Side-chain swaps in an antibody Fv against a Cytophagales DUF3263 protein

The binder covers a mostly helical surface of a DUF3263 domain-containing protein from Cytophagales: a patch of alanines and leucines, a glycine-rich loop with exposed backbone, and a border of polar and charged side chains. Every structure and change in binding here is computed, not measured.

Target sequence: MVVSKNIEQSLRERLAQTEGGIKAAAALGGISERAAQKIMRFENVTQPTYDAFINGLDRLELAELQRRQENERKAVSKSLVA

Starting Fv: VH: EVQLEQSGAELMKPGASVKISCKATGYTDTYYIEEWIKQRPGHSLEWIGEIVEFLDFIYYNEKVKGKVTFTADASSNTAYMQLSSLTSEDSAVYYCARKENGNVYWGQGTTLTVSS VL: DIELTQSPATLSVTPGDSVSLSCRASQSVSFYLHWYQQKSHESPRLLIKYASELESGIPSRFSGSGSGTDFTLSINSVETEDFGVYFCQQSRSLPITFGGGTKLDIK

Here is the predicted structure of the unmutated complex.
């Protein structure tokens, strides 16, 4: 499968909000960085490869959300003490 | 190519603690996931948990929560798994594995025997 | 936890036979199903990833198929080095889980 320009732009925006970006999502999805790069360059990949990348990105975003929630709790604690 | 070398076999008494090491050699990427797997004799493989090194994230299987602690020494590229309050049910072969750049690498396994 | 059920538990064959090993998941794992081979006193070896993708260096006599809940590992013309235990593993959901294994024995 080949991603559309709109899908690629959406993925690029999601990846830009993560630490490690495409490499991190690829690692969490269990695919090579090369395979992830093919997706982002509109090259043909298998559906399982694409699904693995999206799963990795979902996991990466969950980890970032958990990190933000922990940082917000710490900031509130500092504010209450100060 | 990554190679994983685990520490040697351990013979332990119930109630003790043990620390198993897993040293990675060869060229390694900073974006890898380290996994730990248990295999009791005659049983299937059981996933203990994983370390997502680049996010400082550790996940433990709920079944081993409180028994297992993962640590690492980045300077020596070595990961550790500590098992506490050992029982005979902890007797198994323990594997470390690393997912890196679409590949999976396995250590040779560490045999732990817990007997009174 | 997603349970993986492998069948048969043991399969006895003569070299040259073709075989199929089954793995059934308790709920859909989509394509996130992988196959491992383990020989006595060795660590597991990845054969097939994402249901059907052959791992680099694995002989083409191995193939995988299926999606969702039903998966098959096929070995065309079994060779003597293929005897051992085969495990399926899902990576759809944490915790990662393995099937109980199918032992491939020489007849």
């Amino acid at each position: 499968m080949v991603v559309s320009k709109n899908i690629e732009q959406s993925l690029r925006e999601r990846l830009a909000q993560t630490e490690g970006g495409i490499k991190a999502a690829a690692a969490l999805g269990g695919i090579s960085e090369r395979a992830a790069q093919k997706i982002m360059r509109f090259e043909n990949v298998t559906q399982p490869t694409y699904d693995a990348f999206i799963n990795g990105l979902d996991r990466l975003e969950l980890a970032e959300l958990q990190r933000r929630q922990e940082n917000e709790r710490k900031a509130v604690s500092k504010s209450l003490v100060a | 190519e990554v190679q994983l070398e685990q520490s040697g076999a351990e013979l332990m008494k119930p109630g003790a603690s043990v620390k198993i090491s897993c040293k990675a050699t060869g060229y390694t990427d900073t974006y890898y996931i380290e996994e730990w797997i248990k295999q009791r004799p005659g049983h299937s493989l059981e996933w203990i948990g994983e370390i997502v090194e680049f996010l400082d994230f550790i996940y433990y299987n709920e079944k081993v929560k409180g028994k297992v602690t993962f640590t690492a020494d980045a300077s020596s590229n070595t990961a550790y798994m500590q098992l506490s309050s050992l029982t005979s049910e902890d007797s198994a072969v323990y594997y470390c594995a690393r997912k890196e750049n679409g590949n999976v690498y396995w250590g040779q396994g560490t045999t732990l025997t817990v007997s009174s | 936890d997603i349970e993986l059920t492998q069948s048969p538990a043991t399969l006895s064959v003569t070299p040259g036979d073709s075989v199929s090993l089954s793995c059934r998941a308790s709920q859909s794992v989509s394509f996130y199903l992988h196959w491992y081979q383990q020989k006595s006193h060795e660590s597991p070896r990845l054969l097939i990833k994402y249901a059907s993708e052959l791992e680099s260096g694995i002989p083409s006599r191995f193939s995988g198929s299926g999606s969702g809940t039903d998966f098959t590992l096929s070995i065309n013309s079994v060779e003597t080095e293929d005897f051992g235990v085969y495990f399926c593993q899902q990576s759809r959901s944490l915790p990662i889980t393995f099937g109980g294994g199918t032992k491939l024995d020489i007849k």

Numbering runs sequentially along each chain. At the start, heavy-chain I33, V52 and F54 gather around target L28, while heavy-chain D29 and E50 form salt bridges with target K23 and R59. Light-chain Y50 hydrogen bonds to the backbone of target G29 and G30. Each step begins from the baseline, the best design so far.

Step 1 is heavy-chain N101R, in CDR-H3. The asparagine rests against target S32 and hydrogen bonds to the backbone of target E33. For predicted binding, the swap is strongly detrimental, and it is dropped. The variant cannot be placed reliably on the target. Arginine is probably too long for a site where a short polar group meets the backbone.

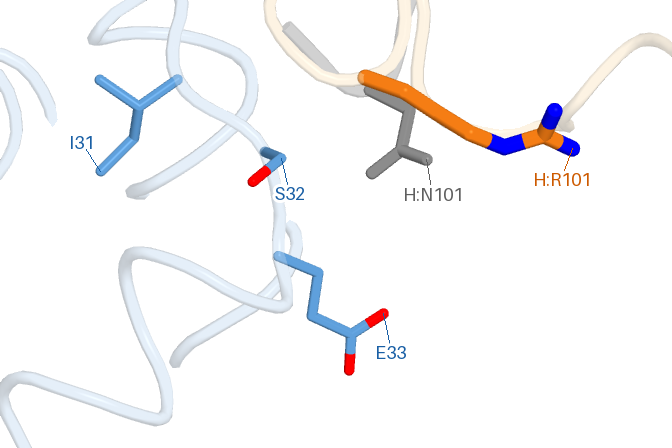
Heavy-chain N101R beside target I31, S32 and E33, with the old side chain gray, the new one orange and the target blue. These views use one predicted model apiece and draw its polar contacts as dashes; the text follows the consensus of the predictions, so the two can differ.

Step 2 is heavy-chain F57K, in CDR-H2, where the phenylalanine grazes target Q66. Against the baseline, the swap raises predicted affinity and is kept. Lysine also only grazes Q66, and heavy-chain L55 loses contact with target L60, so the contacts do not explain the gain. A polar side chain may simply suit this edge better.

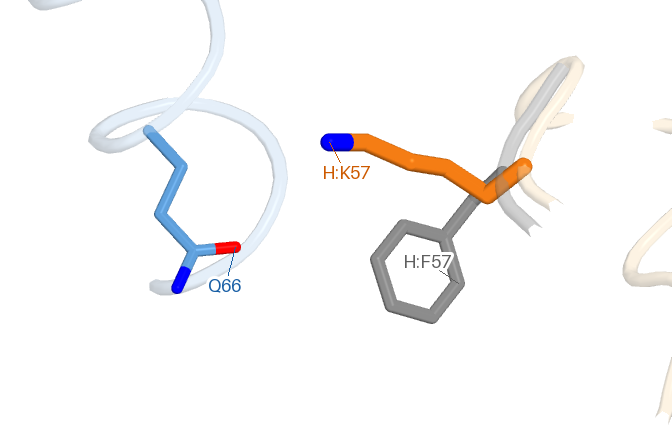
Heavy-chain F57K beside target Q66.

Step 3 is light-chain S52N, at a CDR-L2 position with no consistent target contact. The model suggests that affinity stays about where it was, and serine remains. Asparagine finds no partner either, as might be expected outside the interface.

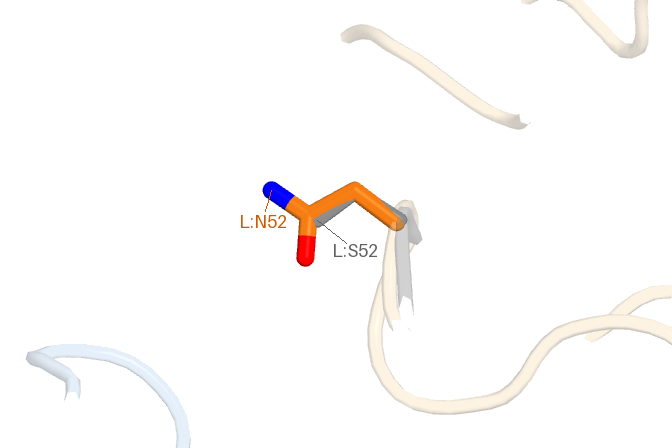
Light-chain S52N, with no target residue near enough to draw.

Step 4 combines heavy-chain L55Q/N101F with light-chain F31M. The old residues touch target L28, S32 and E33, and P48, respectively. With these swaps, predicted affinity falls, and the baseline stands. Heavy-chain F101 spreads over target K23, A26, A27, I31 and S32 but lacks the hydrogen bond. Heavy-chain Q55 and light-chain M31 hardly reach the target, and light-chain Y32 lets go of target A52. The added nonpolar contact apparently fails to repay these losses, though no single swap can be blamed.

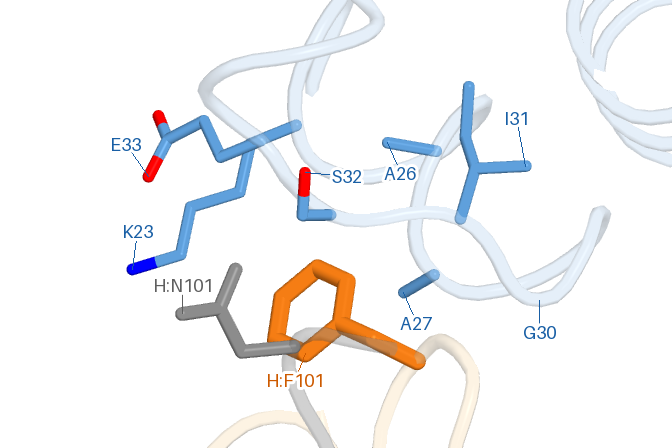
Heavy-chain N101F among target K23, A26, A27, I31, S32 and E33.

Step 5 pairs heavy-chain I33L with light-chain S30T. The isoleucine lies against target L28, and the serine brushes target D51. The new sequence is predicted to bind more tightly and becomes the baseline. Heavy-chain L33 covers target A27 as well as L28, while light-chain T30 makes no lasting contact. A better fit to the hydrophobic patch is plausible, but the swaps are not separated.

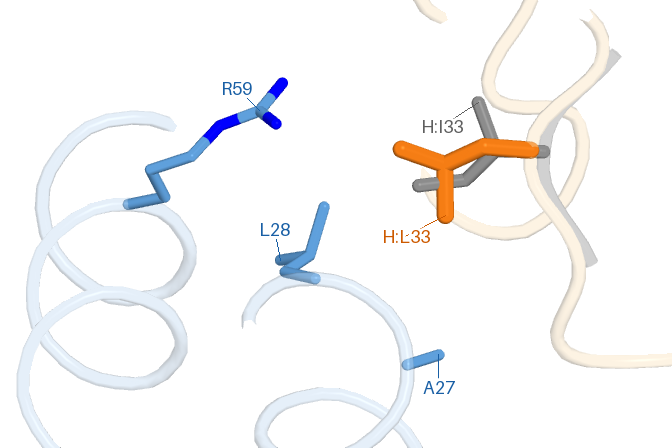
Heavy-chain I33L with target A27, L28 and R59.

Step 6 is light-chain T30S/R92Y. The threonine has no regular partner, and the arginine, in CDR-L3, just reaches target N55. The pair is expected to lower affinity and is set aside. The restored serine brushes target D51, and the tyrosine holds no contact. Such marginal changes say little about the cause.

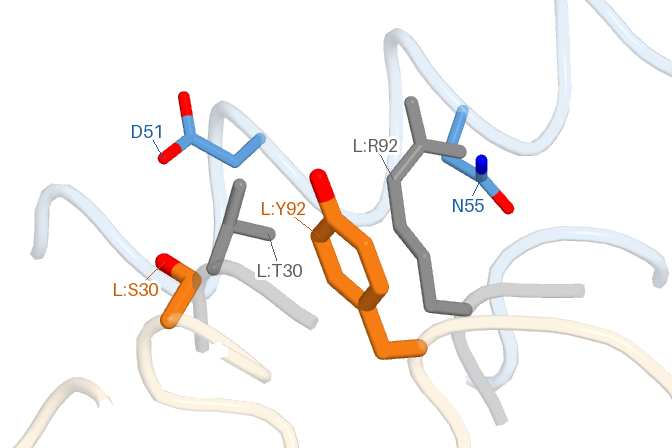
Light-chain T30S/R92Y with target D51 and N55.

Step 7 joins heavy-chain L55Y to light-chain S91R. The leucine sits against target L28 and A63, with a backbone hydrogen bond to target R67, and the serine skims target N55. For modelled binding, the combination is severely detrimental and is discarded. No dependable binding geometry emerges. Both replacements are larger, so crowding at either site could be responsible.

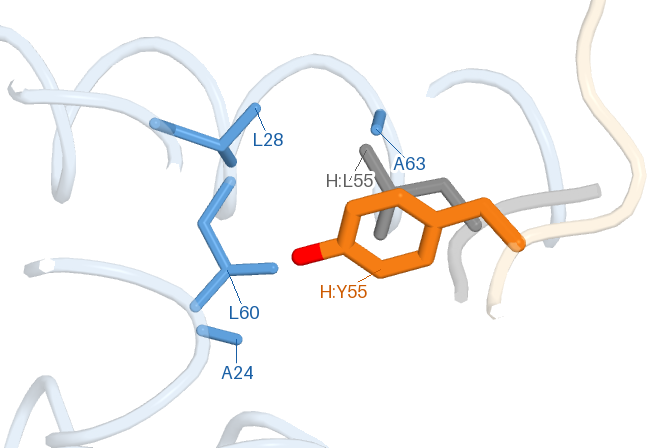
Heavy-chain L55Y, laid onto the earlier design's pose, with target A24, L28, L60 and A63.

Step 8 tries heavy-chain L55E with light-chain E53H. The leucine has the same contacts, and the light-chain glutamate hydrogen bonds to target T46. Relative to the baseline, the pair sharply lowers predicted affinity and is not kept. The position on the target is again uncertain. A charge beside target L28 may be costly, as may removing the partner of T46.

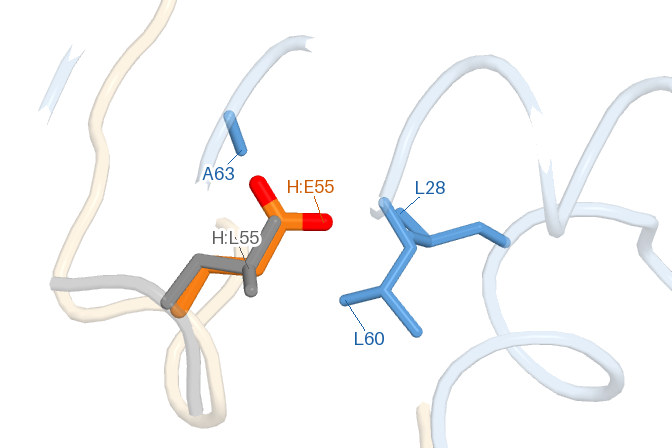
Heavy-chain L55E, laid onto the earlier design's pose, with target L28, L60 and A63.

Step 9 is light-chain R92Y alone, replacing the arginine at the fringe of target N55. The model suggests that affinity ends lower than before, so arginine stays. Tyrosine touches N55 just as lightly, leaving the loss unexplained by contacts, although charge or flexibility may matter. This swap could be enough to account for step 6.

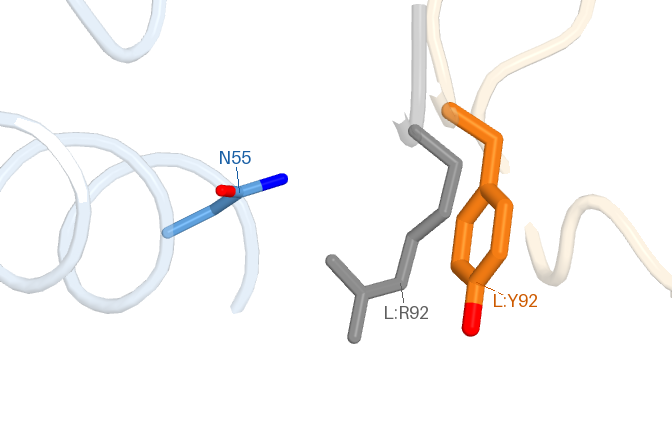
Light-chain R92Y beside target N55.

Step 10 combines heavy-chain E34L/N101D with light-chain Y32S. The glutamate has no stable target contact, the asparagine meets target S32 and E33, and the tyrosine lies over target D51, A52 and N55, hydrogen bonding to the D51 backbone. With these swaps, computed affinity rises, and all three are carried forward.

Heavy-chain D101 keeps the asparagine's contacts, while heavy-chain L34 and light-chain S32 hold none. Elsewhere, heavy-chain D29 regains its salt bridge to target K23, heavy-chain V52 returns to target L28, and light-chain F31 reaches target Q47. Heavy-chain L55 loses target A63, and light-chain Y50 loses target P48. Removing the tyrosine or changing the noncontacting glutamate may let the loops settle differently.

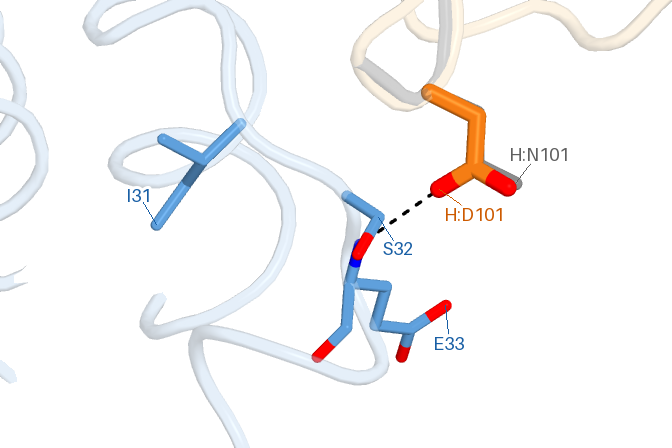
Heavy-chain N101D with target I31, S32 and E33.

Step 11 is heavy-chain F54L/D101N with light-chain F31N. The heavy-chain ring covers target A24, A27 and L28, the aspartate meets target S32 and E33, and the light-chain ring covers target Q47, P48 and D51. This sequence is predicted to bind more loosely and is dropped. The pose shifts: heavy-chain L54 lies on target K23 and A27, heavy-chain N101 bonds backbone to backbone with target G30, and light-chain N31 hydrogen bonds to target D51. Heavy-chain D29 and Y31 both lose target K23. The rings may have helped hold the earlier alignment.

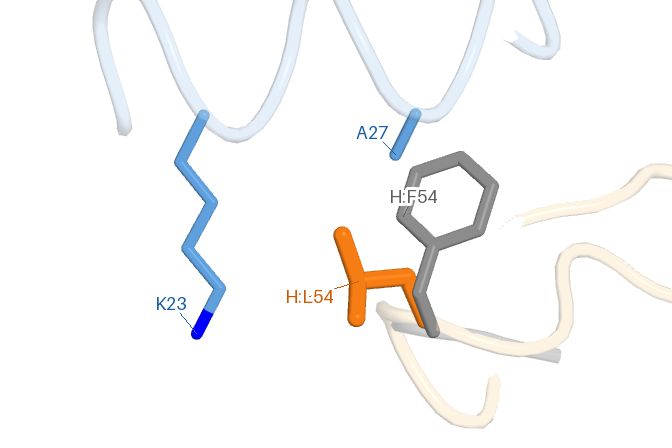
Heavy-chain F54L with target K23 and A27, the old binder laid onto the new pose.

Step 12 pairs heavy-chain L55I with light-chain F31I. The leucine now touches target L28 and L60, and the phenylalanine target Q47, P48 and D51. The swaps are expected to lower affinity, and neither is kept. The isoleucines miss target L60 and Q47, respectively, and contacts are also lost at heavy-chain V52 and light-chain Y50 and R92. Both sites remain hydrophobic, so shape and reach seem to count.

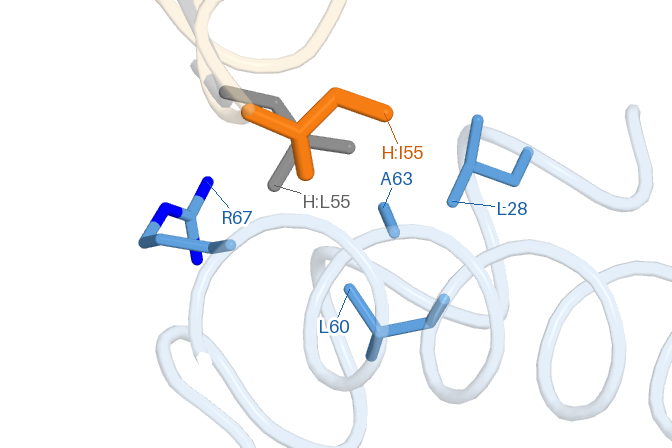
Heavy-chain L55I with target L28, L60, A63 and R67.

Step 13 is heavy-chain D101N alone, at the contact with target S32 and E33. For predicted binding, it is essentially neutral, and aspartate stays. Asparagine makes the same packing contact and hydrogen bond. The charge therefore seems dispensable, and the gain in step 10 probably owes more to one or both of the other swaps.

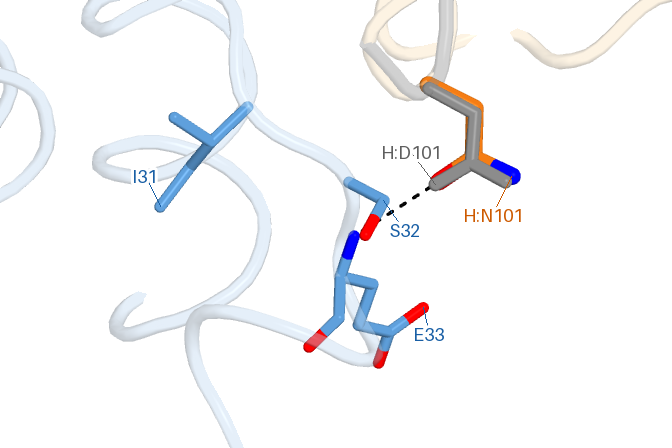
Heavy-chain D101N with target I31, S32 and E33.

Step 14 combines heavy-chain Y31T/D101L with light-chain F31L. The tyrosine leans on target K23 and A24, the aspartate on target S32 and E33, and the phenylalanine on target Q47, P48 and D51. Against the baseline, the set greatly lowers modelled affinity and is discarded. Heavy-chain T31 hydrogen bonds to target K23 but leaves A24, and heavy-chain L101 trades its hydrogen bond for packing against target K23, A26 and A27. Light-chain L31 keeps the ring's partners. Heavy-chain L33 and L55 lose target A27 and L28, respectively, so a disturbed heavy-chain fit is the likely cause.

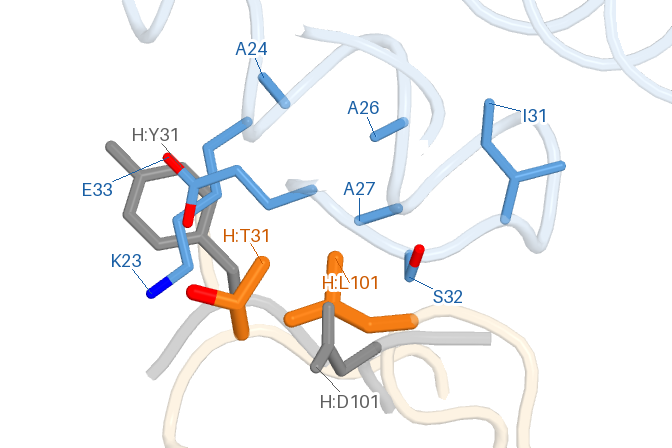
Heavy-chain Y31T/D101L with target K23, A24, A26, A27, S32 and E33.

Step 15 is heavy-chain L33I/F54S/G102P. The leucine and phenylalanine share target A27 and L28, the ring also covers target A24, and the glycine skims target G30 to S32. With these swaps, predicted affinity stays roughly level, and the baseline is retained. The pose is different: heavy-chain I33 meets target L28 and G30, the serine grazes target K23 and A27, and the proline has no steady partner. The new arrangement may compensate for the missing ring.

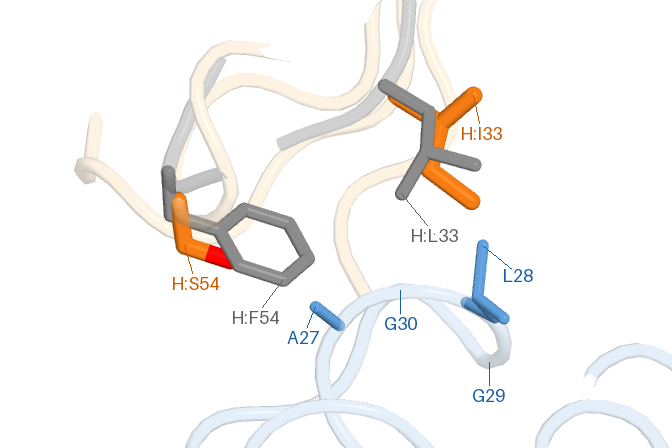
Heavy-chain L33I/F54S with target A27, L28, G29 and G30, the old binder laid onto the new pose.

Step 16 is heavy-chain L33I/D101N with light-chain S91T. The leucine touches target A27 and L28, the aspartate target S32 and E33, and the serine, faintly, target N55. The sequence is predicted to bind about as tightly and is not adopted. Isoleucine gives up A27, while the other two keep their contacts. That A27 contact thus appears inessential here, which cautions against crediting it for step 5.

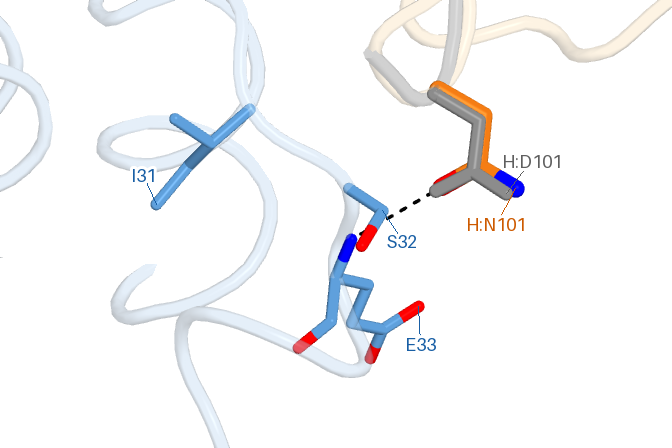
Heavy-chain D101N beside target I31, S32 and E33.

The best design is the baseline from step 10, predicted to bind far better than the start. It carries heavy-chain I33L/E34L/F57K/N101D and light-chain S30T/Y32S.

Final Fv: VH: EVQLEQSGAELMKPGASVKISCKATGYTDTYYLLEWIKQRPGHSLEWIGEIVEFLDKIYYNEKVKGKVTFTADASSNTAYMQLSSLTSEDSAVYYCARKEDGNVYWGQGTTLTVSS VL: DIELTQSPATLSVTPGDSVSLSCRASQSVTFSLHWYQQKSHESPRLLIKYASELESGIPSRFSGSGSGTDFTLSINSVETEDFGVYFCQQSRSLPITFGGGTKLDIK

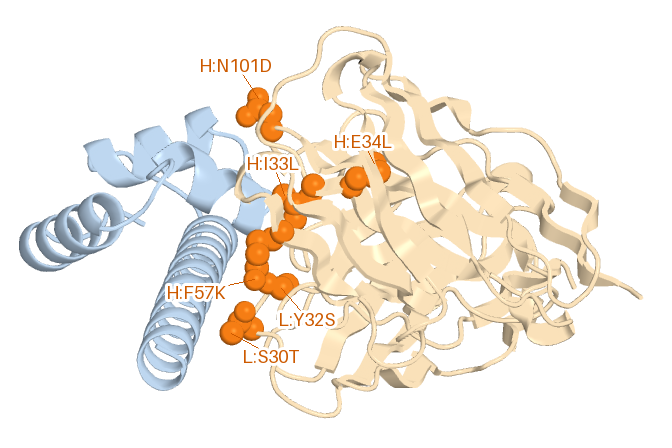
The final complex, with the target pale blue, the binder pale orange and side chains that differ from the start as orange spheres.

The predictions favor hydrophobic cover over target A24, A27, L28 and L60, supplied by heavy-chain Y31, L33, V52, F54 and L55 and flanked by salt bridges from heavy-chain D29 and E50 to target K23 and R59. At heavy-chain 101 they favor a short polar residue, aspartate or asparagine, against target S32 and the E33 backbone. Light-chain F31 provides a ring over target P48, and light-chain Y50 holds the backbone of the glycine-rich loop. At the edges, single swaps favor lysine over phenylalanine at heavy-chain 57 and arginine over tyrosine at light-chain 92, which hydrogen bonds to target N55 in the final model.

The clearest thing to avoid is arginine at heavy-chain 101. With less certainty, because the swaps come in groups, the predictions also disfavor large hydrophobic residues there and every tested replacement of heavy-chain L55 or light-chain F31.